Reviewing an antibody Fv against a Roseobacter ester cyclase

The binder covers a polar, strongly charged surface on the ester cyclase from Roseobacter, made of neighbouring strands, the loop joining two of them, and small contributions from helices. Arginines, glutamates and an aspartate sit among threonines, a glutamine, a histidine and an exposed cysteine. The binder is an antibody Fv, a heavy-chain and a light-chain variable domain. The structures and binding effects described here were all predicted by computation; none was measured.

Target sequence: MTSKNDTLRNWYATVWEAGELDEIPRFFVNQGGNSYSGGYALLPDFATATGELKEWLTILSTFVTGIRVNILHTIEEGDWISAMMEITCQRCDTGDHVTAYQQVSMRIVGGKIAESYPVFDFIRFFEQLGQLPPDTHALLLTGACLK

Starting binder, heavy chain then light chain: VH: EVQLVESGGGLIQPGGSLRLSCAASGLKIRKNFMSWVRQAPGKGLEWVSVIYIKGNTNYADSVKGRFTISRDNSKNTLYLQMNSLRAEDTAVYYCARGNGYLDSWGQGTLVTVSS VL: DIQMTQSPSSLSASVGDRVTITCQASQDISGYLNWYQQKPGKAPKLLIYDASRLATGVPSRFSGSGSGTDFTFTISSLQPEDIATYYCQQGDSNPLTFGQGTRLEIK

Predicted structure:
């Protein structure tokens, strides 16, 4: 029997760490009515389909490599599991380490993901990739706008 | 199975040049960080150079300006061009996969710089 | 450049002993510390990466721990085939730097 914790850990290990993107559908309940995410995905359309997740992870792999997911804490209630995690990788152009944090809540039924609601620290992630100016997060907290 | 095989080492006089090759199988050089590390006889390990996935390069200060790392993705081969060789460059030269940690290594090729 | 200092420089131990090697970085390297084994005439072999992650195919008697500047490598029960020189290496920033090595011998 696969626990909620095992399902969550296997999901990140197989798809995100190992890069086995063709395995994505196997982690979700019947595709007829299921979404990988109903919340704060990287892209709005990303939240609605597992095929779009595969496309985005393919694009991501062109500029970061060596994704590792360190699960720091989990909380379970009923069919739900929530996890706090540290995500690390390296930039493909500089080899520099990138560290960002994610919180996810998943509803897991029969060892499969029925719903997934990740919240990822995109600002810190893209600052480290050089796609946002350094200290964008601090600037925005002052009320300033990016140009 | 990943295999890395170095070649091109030998005896050379100071001021000379050599080009080392590293033939890879079981991985694509284009898709990996690739590094050179050297070890002087009876001494420890010294990082020499890396080529990043995007093709950018970096070098140890001791070799900067004299050594050039490069790759030929169609031949799946990594190179180290070594110019203006000095006695202190005498070492076994290893190619390795990786940047932060080096998880596959060749068996090394010996470069001896002696008059 | 980040200096890596291993202790001890050499040690002798008996088969079955618990062996511990330490490594200290001159500045905070987070968890980006690796351990390699090198036997005479052979290339180094990665055993532990990112402080505590076991490399593929490495026996579980090998382990690592630590963060920041202080790191520990342990062989829980020494085997005859573990005779080698062990190196720590920081993977936080270039230039990548190695410890001076610890030569391990069977008593």
């Amino acid at each position: 029997m696969t626990s909620k914790n095992d399902t969550l850990r296997n999901w990140y290990a197989t798809v995100w760490e190992a890069g086995e993107l063709d395995e994505i559908p196997r982690f979700f309940v019947n595709q007829g009515g299921n979404s990988y995410s109903g919340g704060y995905a990287l892209l709005p359309d990303f939240a609605t389909a597992t095929g779009e997740l595969k496309e985005w992870l393919t694009i991501l792999s062109t500029f970061v490599t060596g994704i590792r997911v360190n699960i720091l804490h989990t909380i379970e209630e009923g069919d739900w599991i929530s996890a706090m995690m540290e995500i690390t990788c390296q930039r493909c152009d500089t080899g520099d380490h990138v560290t960002a944090y994610q919180q996810v809540s998943m509803r897991i039924v029969g060892g499969k993901i029925a719903e997934s609601y990740p919240v990822f620290d995109f600002i810190r992630f893209f600052e480290q990739l050089g796609q946002l100016p350094p200290d964008t997060h601090a600037l925005l907290l002052t009320g300033a706008c990016l140009k | 199975e990943v295999q890395l095989v170095e070649s091109g080492g030998g005896l050379i006089q100071p001021g000379g040049s050599l080009r080392l090759s590293c033939a890879a199988s079981g991985l694509k050089i284009r898709k990996n960080f690739m590094s050179w590390v050297r070890q002087a006889p009876g001494k420890g390990l010294e990082w020499v150079s890396v080529i990043y996935i995007k093709g950018n390069t970096n070098y140890a200060d001791s070799v900067k300006g004299r050594f050039t790392i490069s790759r030929d993705n169609s031949k799946n081969t990594l190179y180290l061009q070594m110019n203006s060789l000095r006695a202190e460059d005498t070492a076994v030269y290893y190619c390795a996969r990786g940047n932060g940690y080096l998880d596959s290594w060749g068996q090394g090729t010996l470069v001896t710089v002696s008059s | 450049d980040i200096q890596m200092t291993q202790s001890p420089s050499s040690l002798s131990a008996s088969v079955g002993d618990r062996v511990t090697i330490t490594c200290q970085a001159s500045q905070d390297i987070s968890g980006y510390l690796n351990w390699y084994q090198q036997k005479p005439g052979k290339a180094p072999k990665l055993l532990i990466y990112d402080a505590s992650r076991l490399a593929t195919g490495v026996p579980s008697r090998f382990s690592g721990s630590g963060s920041g500047t202080d790191f520990t490598f342990t062989i829980s029960s020494l085997q005859p085939e573990d005779i080698a020189t062990y190196y720590c290496q920081q993977g936080d920033s270039n230039p990548l730097t190695f410890g001076q090595g610890t030569r391990l011998e069977i008593k």

Residues are numbered sequentially along each chain shown. In the starting model, the heavy chain gripped the target's loop around Cys92 to Gly95. Heavy-chain Phe33, in the first CDR loop, packed against target Thr65, Gln90, Cys92 and Gly95. In the second loop, Tyr52 packed over Asp93, Thr94 and Gly95, Ile53 packed on Thr65 and Cys92, and Lys54 reached the backbone of Thr62. The light chain covered the strands: its Tyr32 packed on target His97, Asp50 formed a salt bridge with Arg68, Arg53 hydrogen-bonded to Asn70, and the backbone of Gly91 hydrogen-bonded to His97.

The first variant carried four substitutions: tryptophan in place of heavy-chain Tyr52, serine in place of heavy-chain Lys54, tryptophan in place of light-chain Tyr32, and glutamate in place of light-chain Asp92. It underperformed the starting design by a wide margin in silico, so the baseline stayed put. Tyr52 had supplied packing and a side-chain hydrogen bond to the backbone of Thr94, Lys54 a side-chain bond to the backbone of Thr62, and light-chain Tyr32 its packing on His97; Asp92 only grazed His97. The variant was not placed reliably, so its new contacts cannot be read. Serine is too short to replace lysine's reach, which may have contributed, but the four effects cannot be separated.

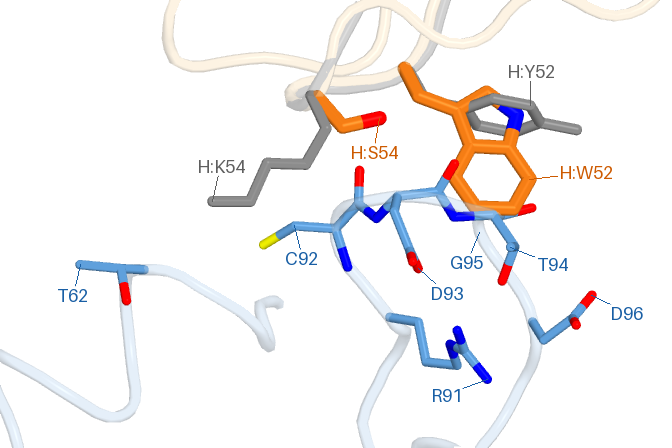
Heavy-chain Tyr52 to tryptophan and Lys54 to serine, with the variant laid onto the earlier pose; old side chains are gray, new ones orange, and target residues, including Thr62, Asp93 and Thr94, blue. Here and below, any dashes link polar atoms that lie close in one sampled model; the discussion ignores those that don't recur across predictions.

The next variant put lysine in place of heavy-chain Asn58, near the end of the second CDR loop. The predicted loss was large, and the baseline was kept. Asn58 had no steady contact with the target, and the model gave no trustworthy position for the lysine variant. The contacts therefore do not explain the result.

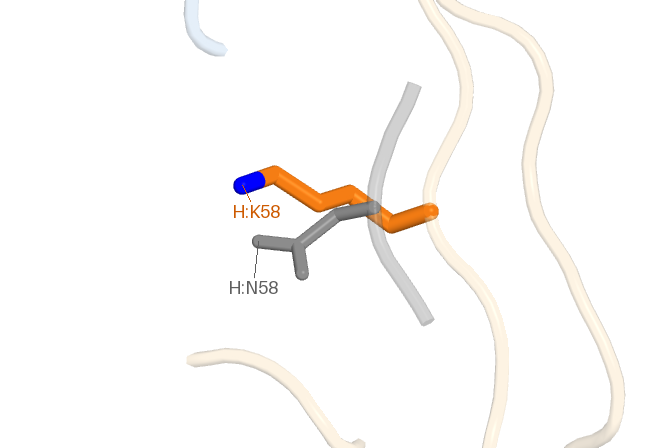
Heavy-chain Asn58 to lysine, with no target residue close enough to be drawn.

Lysine in place of heavy-chain Asn56, in the same loop, was then tested by itself. This variant outperformed the starting design in silico and became the new baseline. Both asparagine and lysine made only marginal contact with target Asp93. Lysine's positive charge may have been favourable near that acid, but no salt bridge was modelled, so this remains a tentative reading.

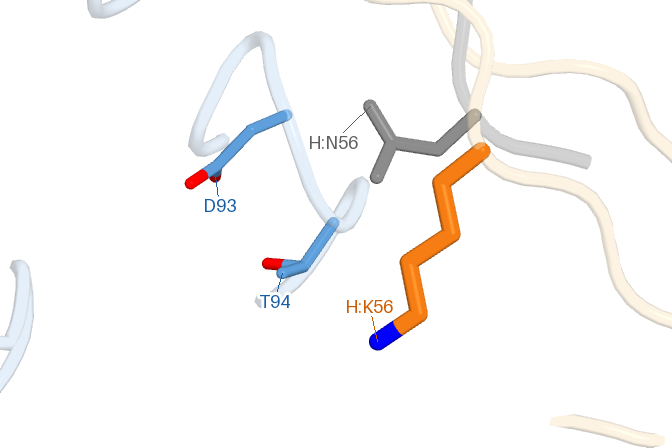
Heavy-chain Asn56 to lysine, near target Asp93 and Thr94.

On the light chain, lysine in place of Gly31 came next, in the first CDR loop. The modelled interaction became stronger, and this substitution joined heavy-chain Lys56 in the baseline. Glycine, with no side chain, had made no steady contact here. Lysine formed a salt bridge with target Glu86, and that pairing of opposite charges probably accounts for the gain.

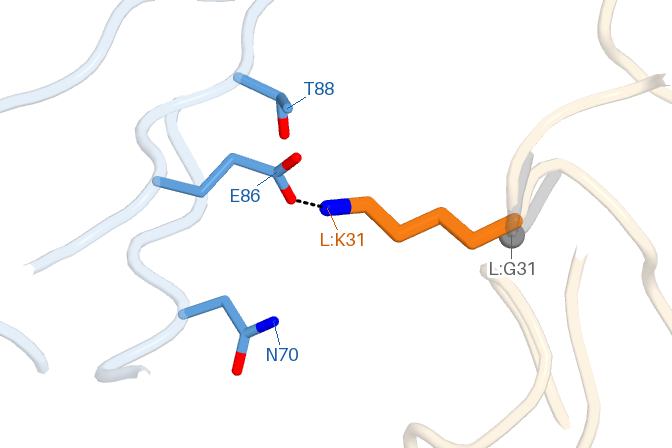
Light-chain Gly31 to lysine, with target Asn70, Glu86 and Thr88.

Another four-part variant returned heavy-chain Lys56 to asparagine and put glutamine in place of heavy-chain Asn99, histidine in place of light-chain Lys31, and valine in place of light-chain Tyr49. It fell far below the baseline in the predictions and was set aside. In the baseline, Asn99, in the third heavy-chain loop, hydrogen-bonded to Gln90 through both backbone and side chain, and its side chain also reached the backbone of Gly95. Light-chain Lys31 held Glu86, while the framework residue Tyr49 packed on and hydrogen-bonded to Arg68. No dependable pose emerged for the variant. Valine cannot offer tyrosine's side-chain hydrogen bond, which is one plausible cost among several that cannot be ranked.

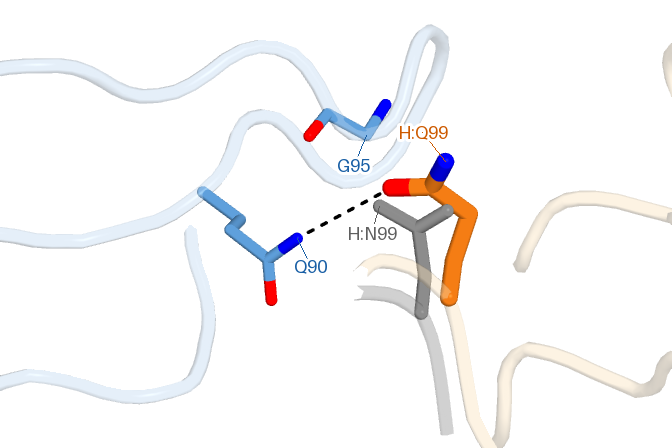
Heavy-chain Asn99 to glutamine, beside target Gln90 and Gly95.

Tyrosine in place of heavy-chain Phe33 was a single, small change, adding one hydroxyl to the ring. The variant was predicted to be much weaker, leaving the baseline unchanged. Phenylalanine had been packed among Thr65, Gln90, Cys92 and Gly95, and the tyrosine version could not be placed with confidence. The extra bulk of the hydroxyl may not have been accommodated in this packed spot.

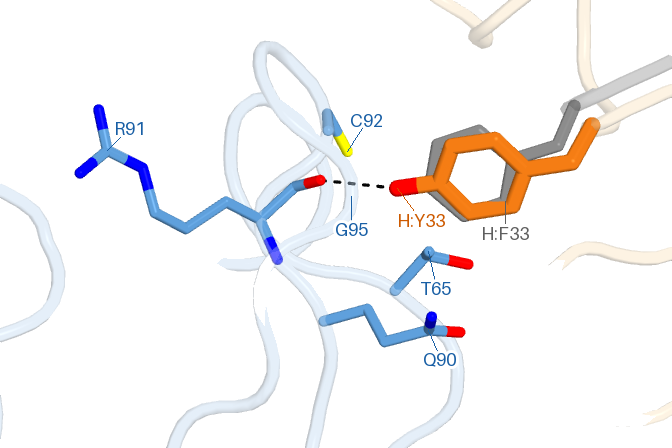
Heavy-chain Phe33 to tyrosine, among target Thr65, Gln90, Arg91, Cys92 and Gly95.

The reverse kind of change, phenylalanine in place of heavy-chain Tyr52, removed a hydroxyl. The variant was level with the baseline in silico and was not carried forward. Phenylalanine kept the packing on Asp93, Thr94 and Gly95 but lost the hydrogen bond to the backbone of Thr94; elsewhere, the backbone bond from heavy-chain Asn99 to Gln90 also disappeared. The aromatic packing seems to have mattered more here than the hydroxyl.

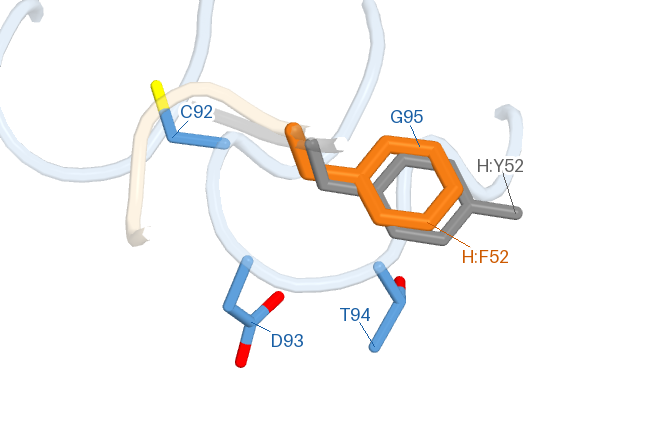
Heavy-chain Tyr52 to phenylalanine, over target Cys92, Asp93, Thr94 and Gly95.

A further variant combined leucine in place of heavy-chain Phe33, phenylalanine in place of heavy-chain Tyr101, phenylalanine in place of light-chain Tyr32, and lysine in place of light-chain Arg53. It brought a severe predicted loss, and the baseline stood. Phe33 had its packing around Cys92, Tyr101 hydrogen-bonded to Arg68, and light-chain Tyr32 packed on His97. Light-chain Arg53 was the busiest of the four: it formed a salt bridge with Glu17, bonded to the backbone of Val69 and packed on Arg68 despite the like charge. The replacement contacts could not be resolved. Phenylalanine at 101 could not keep tyrosine's hydrogen bond, but that cannot be singled out as the cause.

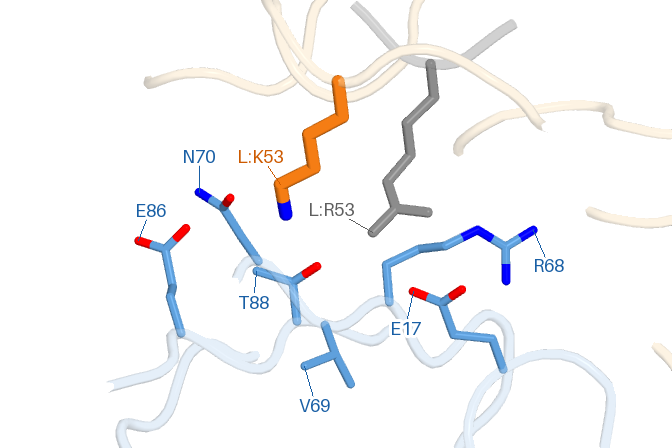
Light-chain Arg53 to lysine, with target Glu17, Arg68, Val69 and Asn70 among the residues drawn.

Two of those positions returned with other replacements: isoleucine in place of heavy-chain Tyr101 and tyrosine in place of light-chain Arg53. The variant also had phenylalanine in place of light-chain Tyr32 and alanine in place of light-chain Gly91. It too underperformed heavily in silico, and nothing was carried forward. The baseline contacts at stake were Tyr101 with Arg68, Tyr32 with His97, Arg53 with Glu17, Arg68 and Val69, and the backbone bond from Gly91 to His97. Again the model offered no reliable pose. Tyrosine lacks the positive charge that let Arg53 pair with Glu17, a likely but unisolated part of the loss.

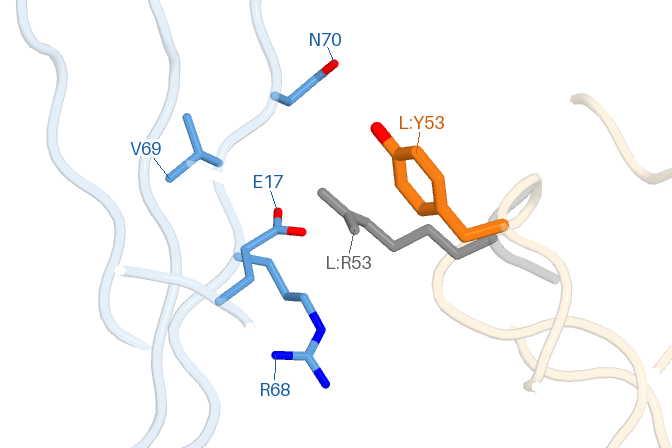
Light-chain Arg53 to tyrosine, laid onto the earlier pose, with target Glu17, Arg68, Val69 and Asn70.

Histidine in place of heavy-chain Phe33 was then examined alone. It made no clear difference to predicted binding, and the baseline kept phenylalanine. Histidine still packed on Thr65 and Cys92, lost the packing on Gln90 and Gly95, and gained hydrogen bonds to Gln90 and to the backbone of Arg91. Polar contacts apparently made up for the lost packing.

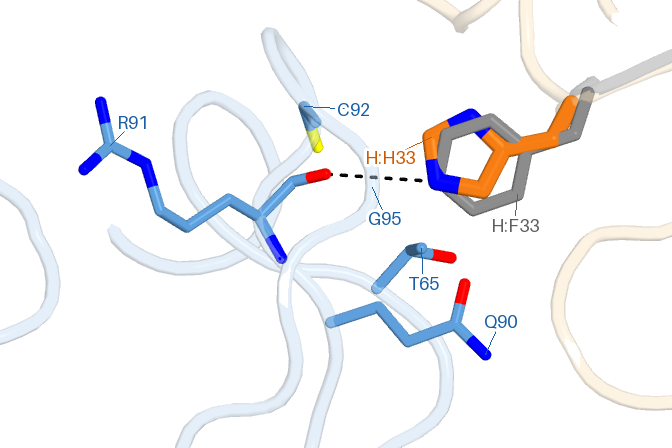
Heavy-chain Phe33 to histidine, with target Thr65, Gln90, Arg91, Cys92 and Gly95.

Lysine in place of light-chain Ser30 placed a second positive charge beside Lys31. The predicted effect was negligible, and the baseline did not change. Neither serine nor lysine touched the target steadily, so the added charge seems to have found no partner.

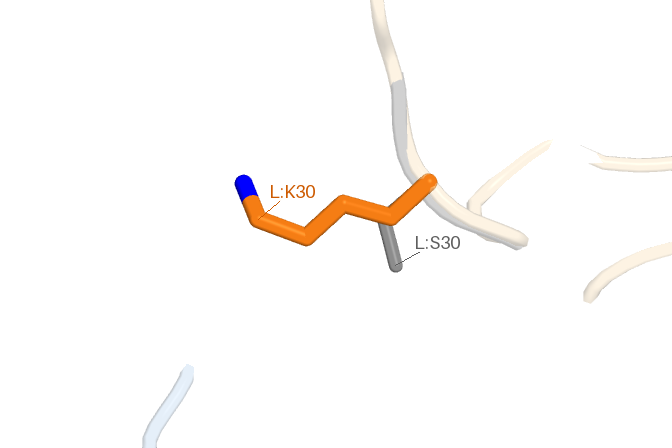
Light-chain Ser30 to lysine, with no target residue close enough to be drawn.

Glutamate in place of light-chain Tyr49 faced target Arg68. In silico the variant matched the baseline without displacing it. Tyrosine's packing and hydrogen bond gave way to a salt bridge with Arg68, while heavy-chain Asn99 lost its side-chain bond to Gln90. The new charge pair probably did no more than offset what was given up.

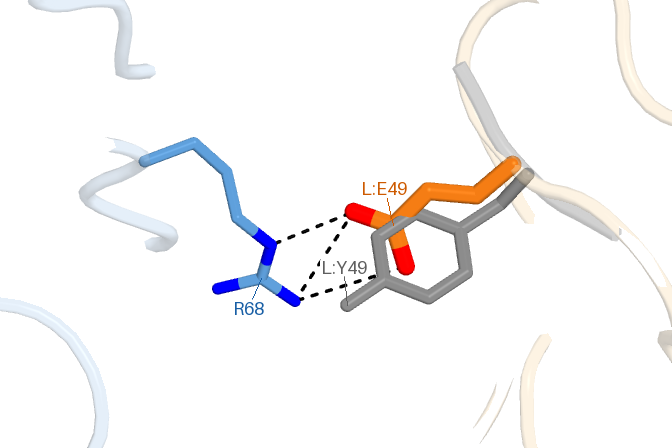
Light-chain Tyr49 to glutamate, facing target Arg68.

Four heavy-chain substitutions were then combined: histidine in place of Phe33, phenylalanine in place of Tyr52, glycine in place of Lys56, and proline in place of Tyr101. The variant showed a predicted gain and became the new baseline. His33 and Phe52 made the same contacts as when tested singly. Gly56 gave up only the faint touch on Asp93, but Pro101 lost the hydrogen bond to Arg68, and light-chain Tyr49 lost its own bond to that arginine. The contacts do not show where the gain arose. His33 and Phe52 had each been neutral alone, and the other two were never isolated, so the credit belongs to the set.

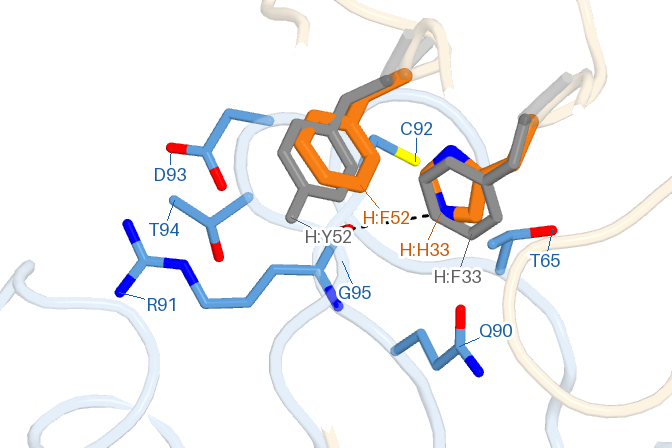
Heavy-chain Phe33 to histidine and Tyr52 to phenylalanine, with target Gln90, Arg91, Cys92, Asp93 and Thr94 among the residues drawn.

Against this baseline, one variant had phenylalanine in place of heavy-chain Ile29, leucine in place of heavy-chain Phe52, aspartate in place of heavy-chain Asn58, and glutamate in place of light-chain Asp92. The modelled interaction became far weaker, and the baseline was retained. Leu52 still packed on Thr94 and Gly95 but no longer on Asp93. Positions 29 and 58 had no steady contact before or after, and light-chain 92 still only brushed His97. Elsewhere, heavy-chain Ile53 lost its backbone pairing with Cys92 and light-chain Arg53 its salt bridge with Glu17, while heavy-chain Lys31 gained bonds to Ser61 and Thr65. Losing an aromatic ring at 52 may have hurt, though the combination leaves this open.

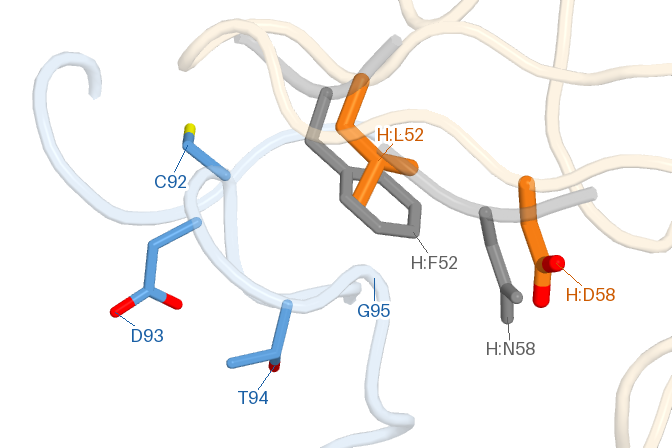
Heavy-chain Phe52 to leucine and Asn58 to aspartate, with target Cys92, Asp93, Thr94 and Gly95.

Lysine in place of light-chain Asp92, in the third CDR loop, was also tried singly. Predicted binding was essentially unchanged, so aspartate stayed in the baseline. Aspartate had only skimmed His97; with lysine, the residue's backbone hydrogen-bonded to His97. That extra bond brought no visible benefit, and the contacts do not say why.

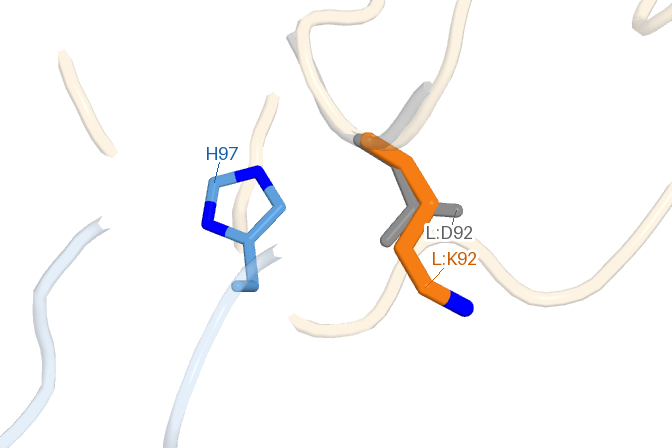
Light-chain Asp92 to lysine, near target His97.

The overall best was therefore the baseline with heavy-chain His33, Phe52, Gly56 and Pro101 and light-chain Lys31, predicted to be far better than the starting design, with a confidently modelled interface.

Final binder, heavy chain then light chain: VH: EVQLVESGGGLIQPGGSLRLSCAASGLKIRKNHMSWVRQAPGKGLEWVSVIFIKGGTNYADSVKGRFTISRDNSKNTLYLQMNSLRAEDTAVYYCARGNGPLDSWGQGTLVTVSS VL: DIQMTQSPSSLSASVGDRVTITCQASQDISKYLNWYQQKPGKAPKLLIYDASRLATGVPSRFSGSGSGTDFTFTISSLQPEDIATYYCQQGDSNPLTFGQGTRLEIK

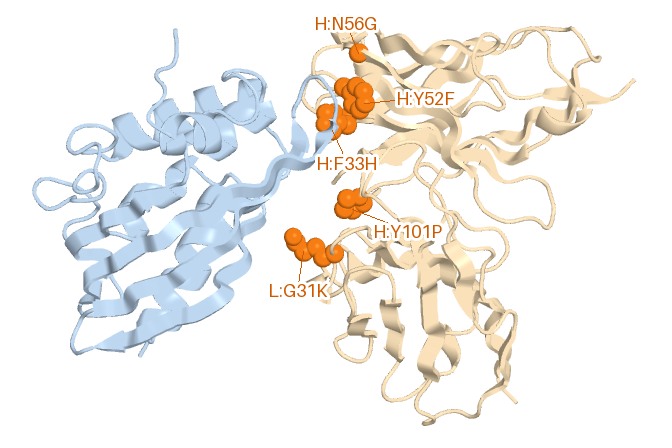
The whole final complex, target pale blue and binder pale orange, with the side chains that differ from the start as orange spheres.

The predictions favor a binder that holds the Cys92 to Gly95 loop with the heavy chain and pairs charges on the strands with the light chain. Heavy-chain 52 wants a flat aromatic: tyrosine and phenylalanine were equivalent, while tryptophan and leucine appeared only in losing combinations. Heavy-chain 33 accepts phenylalanine or histidine, but tyrosine is best avoided. Ile53, Lys54 and Asn99 are worth keeping for their contacts, though replacements at 54 and 99 were tested only in groups. Lysine at heavy-chain 58 should be avoided. At 56, lysine improved on asparagine, yet glycine sat in the best set, so no charge is required there.

On the light chain, a positive residue at 31 to meet Glu86 is the clearest single lesson. Arg53, pairing with Glu17, and Tyr32, packing on His97, look worth preserving, although their replacements were never isolated. Position 49 can meet Arg68 with either tyrosine or glutamate. More lysine is not better in itself: at light-chain 30, where it found no partner, it added nothing.